# Fitting a minibinder to a DUF3499 family protein

The target is a DUF3499 family protein from Actinomycetes, possibly a single domain of it. Its site is made mostly of loops, with some strand and helix residues.

Target sequence: MERLCTKGRCKQPAEYSLTYDYEDKLAVLGPLSPQPESLAHDLCRKHAVGFVSPQGWQQLRHIDLTND

Starting minibinder, 88 residues: WSPEIDARMKKYGVPPALKNKVDQVLGLVMLQAQPDGDREPETAKRRVRNVLADVSPKNAKGIIRAARDEAKTIPGMDDGVAVLEDLL

Folding the sequences together gives this model.
Amino acid sequence: MERLCTKGRCKQPAEYSLTYDYEDKLAVLGPLSPQPESLAHDLCRKHAVGFVSPQGWQQLRHIDLTND
Amino acid sequence: WSPEIDARMKKYGVPPALKNKVDQVLGLVMLQAQPDGDREPETAKRRVRNVLADVSPKNAKGIIRAARDEAKTIPGMDDGVAVLEDLL
């Protein structure tokens, strides 16, 4: 099954997983999970690289965004 | 654990077992509010409805209200708040 980016009507294959921690105000970008998770949001590289966390939130990237 | 989200759930009568639903709805509208120009509010509404499809109408409205109130405290969330208000 092909997993697609969930941003708007994007049809690109998902490559990354975005998770929020509302308690700690943290946005976490990591590699695509082995299976779909209800609390994780699948994103293509374009939308993961372009993701902007809310003002005052921390952002943690478990991925190398230097195109490897 | 967020005490603010728990308080909002209590205010709107949302059972604690449905906290993950509030988190899922918040996440969907935070993606809708991204400043990348790929906004599709009807798609965001559909995704929220899908998350809440197995929840009673009363609890669904409570979840949306709790998520909306939390989203109002997060900077730059106007588009996400609008999605939730349209669903009410």

The target's site includes aromatic and nonpolar residues (Y20, Y22, P54 and W57), a stretch from S38 to L43, and a polar loop from T6 to R9. All structures and binding effects here are computed, reflecting a model's judgment of the interface rather than a measurement. Each mutant is built on and compared with the reference, the best design so far.

## Helix 2 and its neighbours

The first mutant has G to V at position 27 and R to E at position 47. G27's backbone hydrogen-bonds to target Y22, and R47 bonds to the backbone of target T6 and G8. Does it match, exceed or fall short of the starting design?

Prediction: It falls short. The model cannot place the binder reliably, so no contacts explain why.

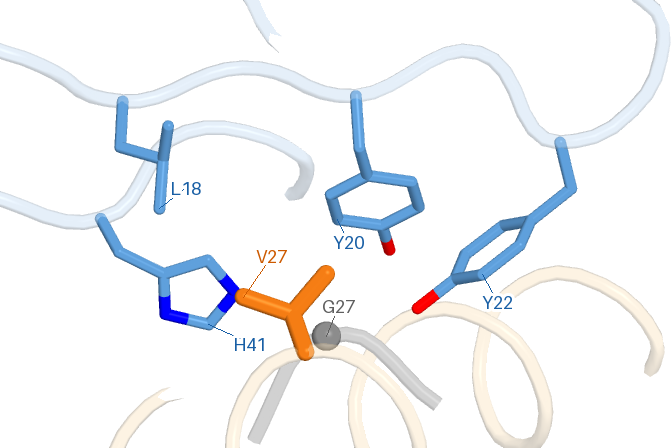
G to V at position 27, with the old side chain gray, the new one orange and target L18, Y20, Y22 and H41 blue. Throughout, dashed lines are the polar contacts of just the one model drawn; a bond that most other predictions lack is treated as absent in the text.

Next come M to V at position 30 and D to M at position 38. M30 nestles among target Y20, Y22, P54 and W57, while D38 bonds to target K7 and H47. Is binding poorer?

Prediction: Yes, it is poorer. The binder's placement is again uncertain, and neither substitution can be singled out.

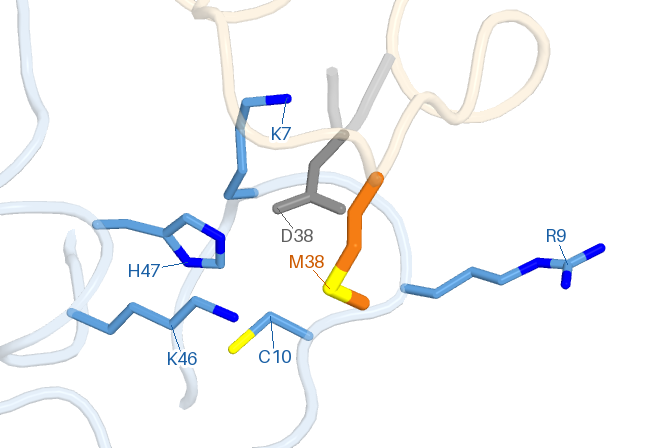
D to M at position 38, near target K7 and H47.

W to S at position 1 comes with E to Y at position 70. W1 grazes target E23, and E70 has no steady contact. Which way does binding move?

Prediction: Upward, and this mutant becomes the reference. S1's backbone bonds to target E23, Y70 rests against target Y22, and binder E4 gains a salt bridge to target K25. An aromatic ring plausibly covers Y22 better than a carboxylate can.

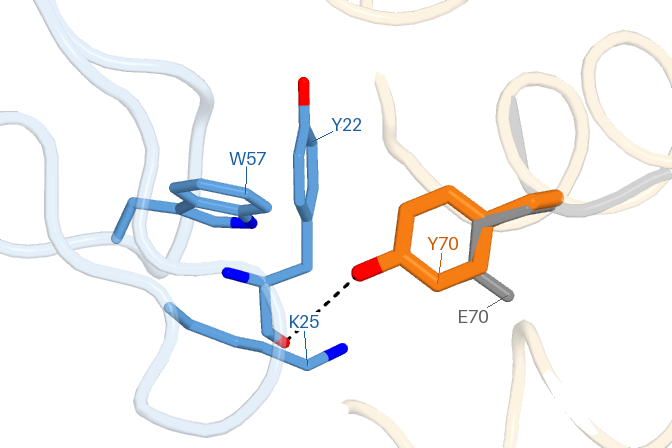
E to Y at position 70, near target Y22, K25 and W57.

Take L to T at position 28 and R to F at position 39. L28 leans on target H41, and R39 brushes target K7. Should this mutant bind worse?

Prediction: No, better, and both substitutions carry forward. T28 only grazes H41 and F39 has no steady partner, but binder Q32 gains hydrogen bonds to target T6, K7 and G8. The benefit may come from a shift in how the helix sits.

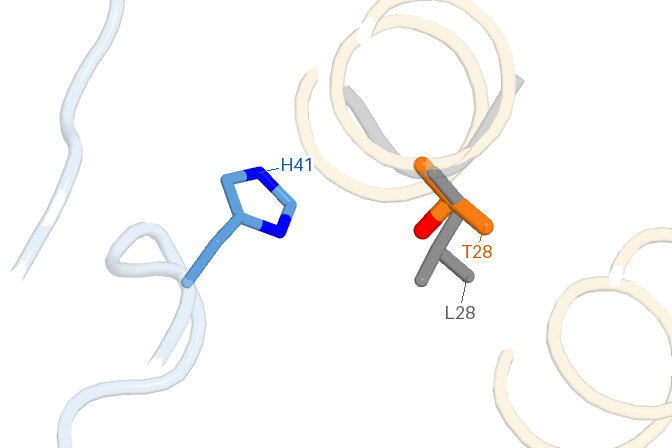
L to T at position 28, beside target H41.

Now consider Q to N at position 24 and M to Q at position 30. Q24 touches target S38, and M30 sits in the target's aromatic cluster. Is binding kept, improved or reduced?

Prediction: Reduced. N24 bonds to the S38 backbone and Q30 to Y22, but position 30 loses target P54 and W57. A polar amide probably suits this greasy surface less than methionine does.

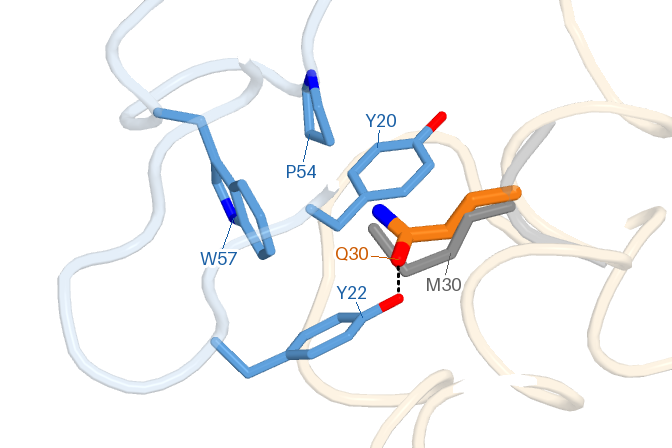
M to Q at position 30, among target Y20, Y22, P54 and W57.

## The loops and the H41 strand

D to Q at position 36 is paired with P to Q at position 75. D36 forms a salt bridge with target K7, and P75 lies against target Q55. Does binding suffer?

Prediction: No, it is comparable, and the reference stays. Q36 bonds to the backbone of target G50, and Q75 bonds to Q55. The salt bridge seems dispensable, or else these bonds make up for it.

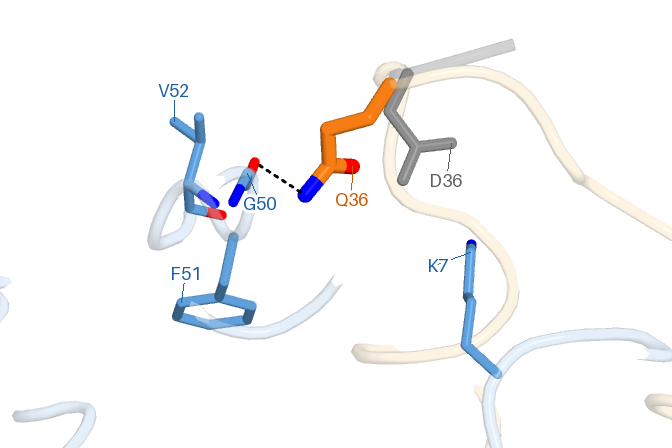
D to Q at position 36, near target K7 and G50.

Next are R to N at position 47 and P to G at position 75. R47 touches target T6 and bonds to its backbone, while P75 meets target Q55. Where do they push binding?

Prediction: Downward. Both new residues only skim their partners. Asparagine may be too short to reach T6, and glycine gives up proline's ring and rigidity.

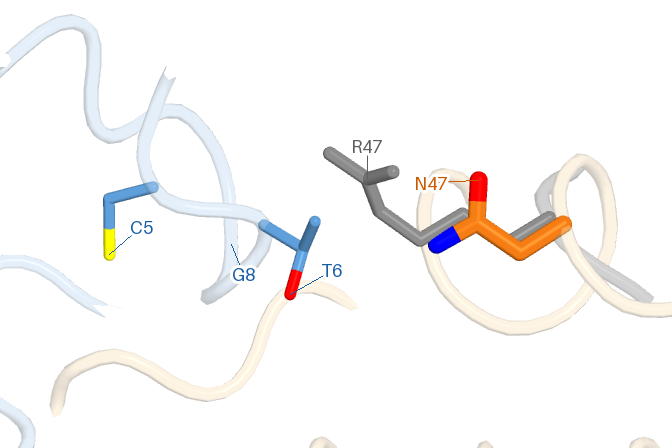
R to N at position 47, near target C5, T6 and G8.

Q to L at position 32 accompanies E to H at position 40. Q32 bonds to target T6, K7 and G8, and E40 lies against target G8 and R9. Should we expect weaker binding?

Prediction: Yes, weaker than the reference. Neither new residue holds a steady contact, and binder T43 loses target G8, suggesting a looser grip on this loop.

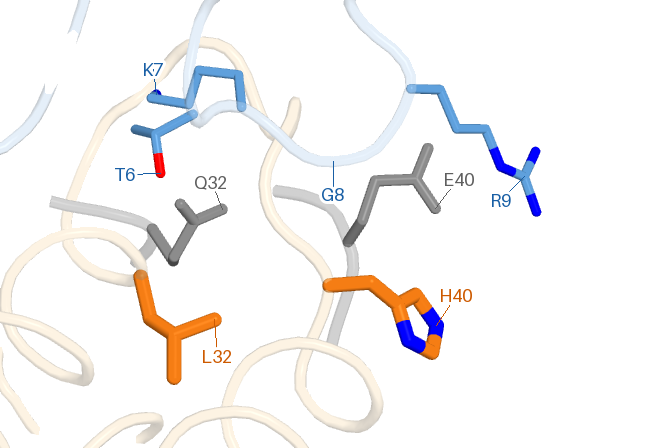
Q to L at position 32 and E to H at position 40, beside target T6 through R9.

Consider S to N at position 1 and T to H at position 28. In the reference, S1 and T28 only brush target E23 and H41, respectively. Does the mutant equal, beat or trail it?

Prediction: It trails. H28 now rests against H41, and N1 still grazes E23. The contacts offer no clear explanation.

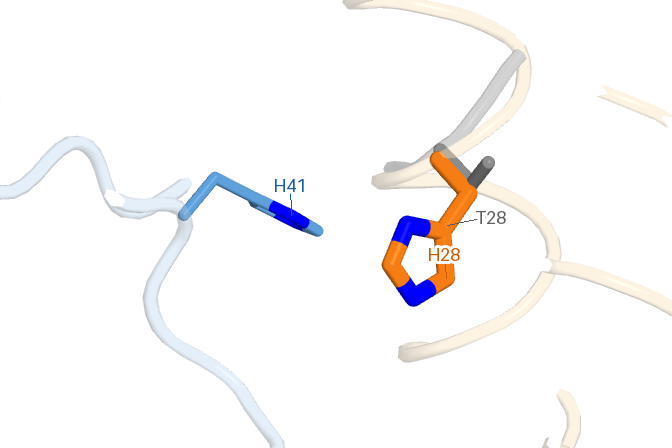
T to H at position 28, beside target H41.

D to K at position 23 comes with Q to H at position 32. D23 meets target Y22 through packing and a backbone hydrogen bond, while Q32 bonds to target T6 through G8. Is this a poorer binder?

Prediction: No, it is similar, and the reference is unchanged. K23 keeps both Y22 contacts, while H32 only grazes K7. New contacts from binder Q34 and D38 to target K7 may compensate.

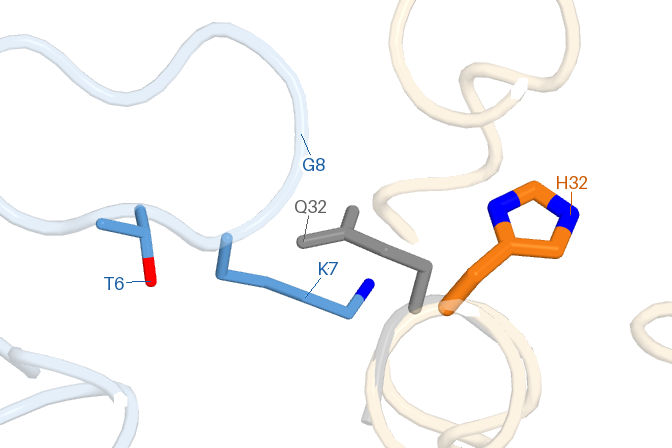
Q to H at position 32, near target T6, K7 and G8.

## Around Y22 and R9

Take D to I at position 23 and G to Y at position 27. Both original residues bond to target Y22 through their backbones. In which direction does binding go?

Prediction: Sharply downward. No dependable arrangement of the complex emerges. Glycine lets a helix approach closely, so a tyrosine ring may not fit, though the two substitutions are not separated here.

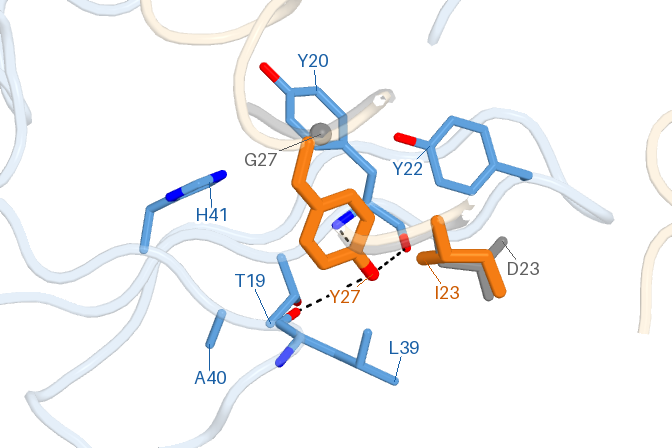
G to Y at position 27 and D to I at position 23, near target Y20, Y22, L39 and H41.

E to N at position 4 joins M to R at position 30. E4 pairs with target K25, and M30 contacts the target's aromatic cluster. Should binding be worse?

Prediction: Yes, far worse. The salt bridge disappears, and R30 loses target Y22 and W57 while bonding to the backbone of target V52 and S53. Placing a charge among nonpolar groups is probably costly.

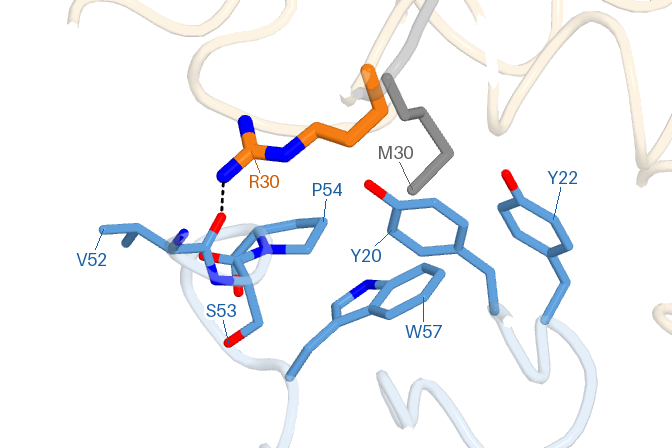
M to R at position 30, near target Y22, V52, S53 and W57.

Next come E to M at position 40 and R to N at position 47. E40 touches target G8 and R9, and R47 bonds to target T6. Does binding hold, rise or fall?

Prediction: It falls. M40 keeps its predecessor's contacts, but N47 again loses the T6 bond, making the shorter side chain the likelier cause.

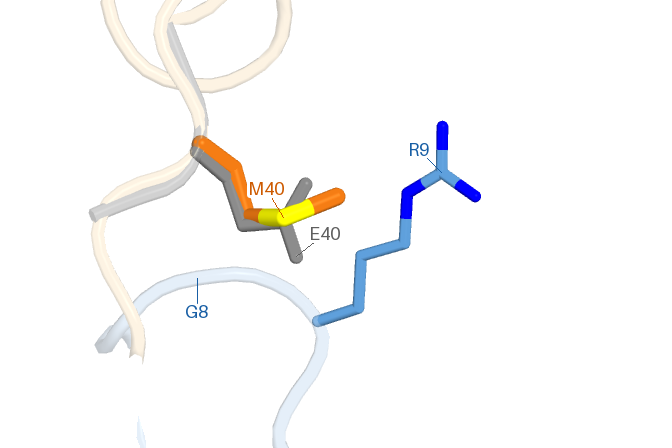
E to M at position 40, beside target G8 and R9.

D to L at position 23 is combined with D to N at position 36. D23 contacts target Y22, and D36 pairs with target K7. Does this mutant bind more weakly?

Prediction: No, more strongly, and it becomes the reference. L23 keeps the Y22 contacts and adds target L39, while N36 gives up the salt bridge and grazes target V52. Binder D38 gains a backbone bond to K7. Leucine may help by bridging two hydrophobic side chains, though either substitution could contribute.

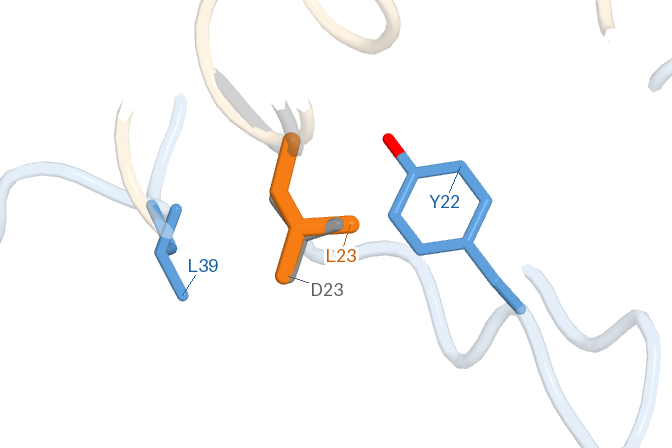
D to L at position 23, near target Y22 and L39.

## Around F51 and the K7 loop

Consider L to S at position 26 and Q to K at position 34. L26 touches target Y22, while Q34 lies on target F51 and bonds to the V52 backbone. Which way does binding shift?

Prediction: Downward. S26 still touches Y22, but K34 loses F51 and V52 and merely brushes target K7. Serine's smaller surface and repulsion between the lysines are both plausible costs.

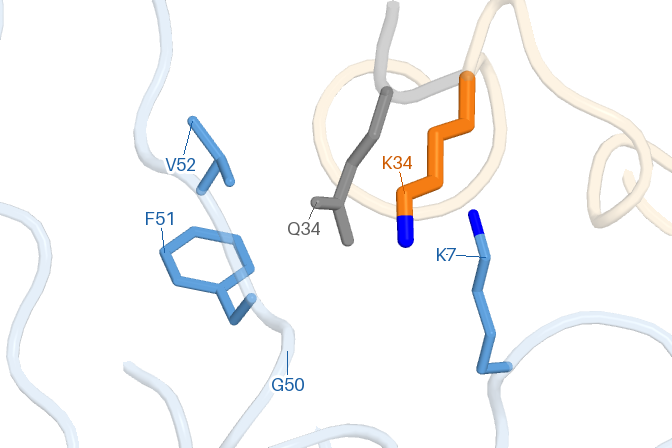
Q to K at position 34, near target K7, F51 and V52.

N to S at position 36 comes with R to Q at position 47. N36 skims target V52, and R47 bonds to the backbone of target T6. Should this one bind worse?

Prediction: No, about the same, so the reference stays. S36 grazes target G50, and Q47 keeps the T6 bond. Glutamine, one carbon longer than asparagine, apparently reaches far enough.

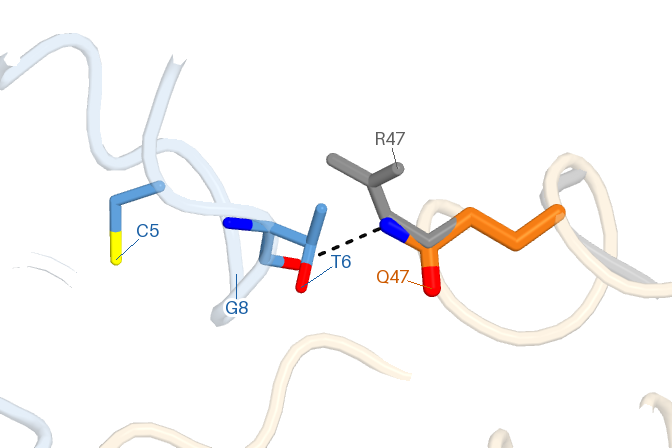
R to Q at position 47, near target C5, T6 and G8.

Now take Q to F at position 32 and E to A at position 40. Between them, Q32 and E40 contact target T6 through R9. Does the mutant match, surpass or fall below the reference?

Prediction: It falls below. F32 and A40 hardly reach the loop, and binder L31 and D38 lose their backbone bonds to target K7. Neither new side chain can hydrogen-bond, which probably suits this polar surface poorly.

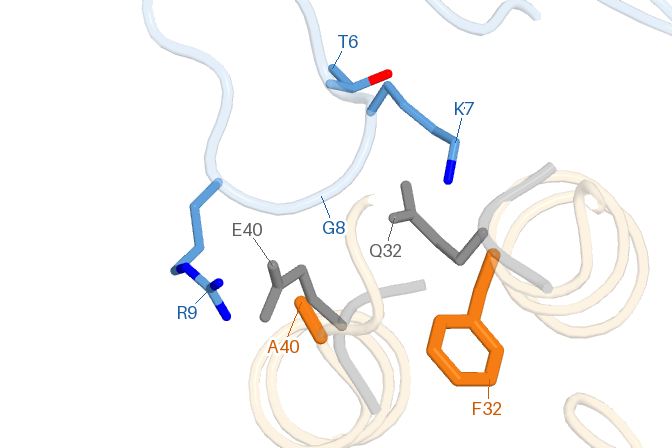
Q to F at position 32 and E to A at position 40, beside target T6 through R9.

## The Y22 and W57 face

S to N at position 1 is paired with G to V at position 27. The backbones of S1 and G27 bond to target E23 and Y22, respectively. Is binding poorer?

Prediction: Yes, much poorer. N1 loses the E23 bond, while V27 keeps the Y22 bond and meets target L39 and H41. Those added contacts may reflect crowding, since every mutant with a side chain at position 27 fares worse.

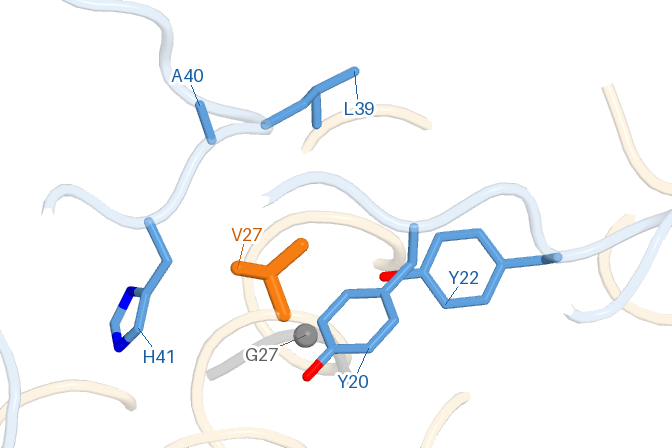
G to V at position 27, near target Y22, L39 and H41.

Y to F at position 70 accompanies I to E at position 74. Y70 rests on target Y22 and W57, and I74 grazes target P54 and W57. Where does binding go?

Prediction: Downward. F70 loses W57, although E74 bonds to it and forms a salt bridge with target K25. The new bonds may not repay the cost of stripping water from a carboxylate.

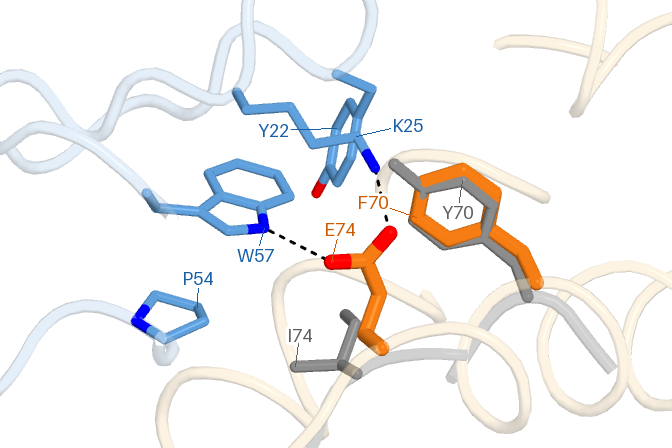
Y to F at position 70 and I to E at position 74, near target Y22, K25, P54 and W57.

## The whole interface

The best design carries S1, L23, T28, N36, F39 and Y70. It is predicted to bind far better than the start, with a confidently modelled interface.

Final sequence: SSPEIDARMKKYGVPPALKNKVLQVLGTVMLQAQPNGDFEPETAKRRVRNVLADVSPKNAKGIIRAARDYAKTIPGMDDGVAVLEDLL

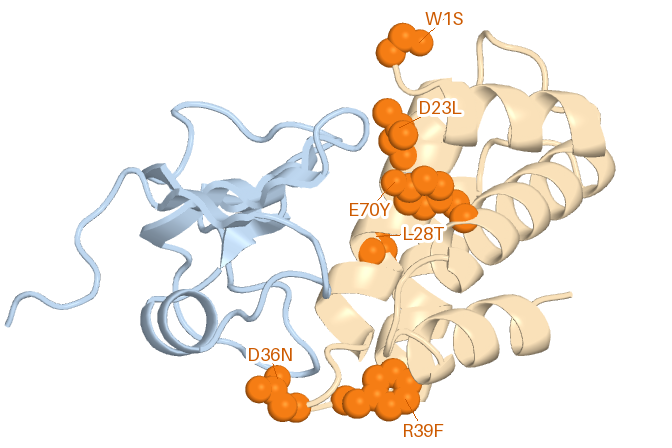
The final complex, with the target pale blue, the binder pale orange and side chains that differ from the start as orange spheres.

The predictions favor a binder that surrounds target Y22 with nonpolar and aromatic side chains: leucines at positions 23 and 26, methionine at 30 and tyrosine at 70, with glycine at 27 leaving room for a close approach.

Along the target's loops, they favor polar side chains long enough to reach exposed backbone: glutamine at binder positions 32 and 34, and arginine or glutamine at 47, alongside glutamate at 40. Histidine at 32 appears tolerable, and position 36 seems not to need a charge.

Because the substitutions come in pairs, these preferences are inferences. With that caution, the predictions argue against bulk at binder position 27, short or polar replacements at 30, hydrophobic side chains at 32 and asparagine at 47.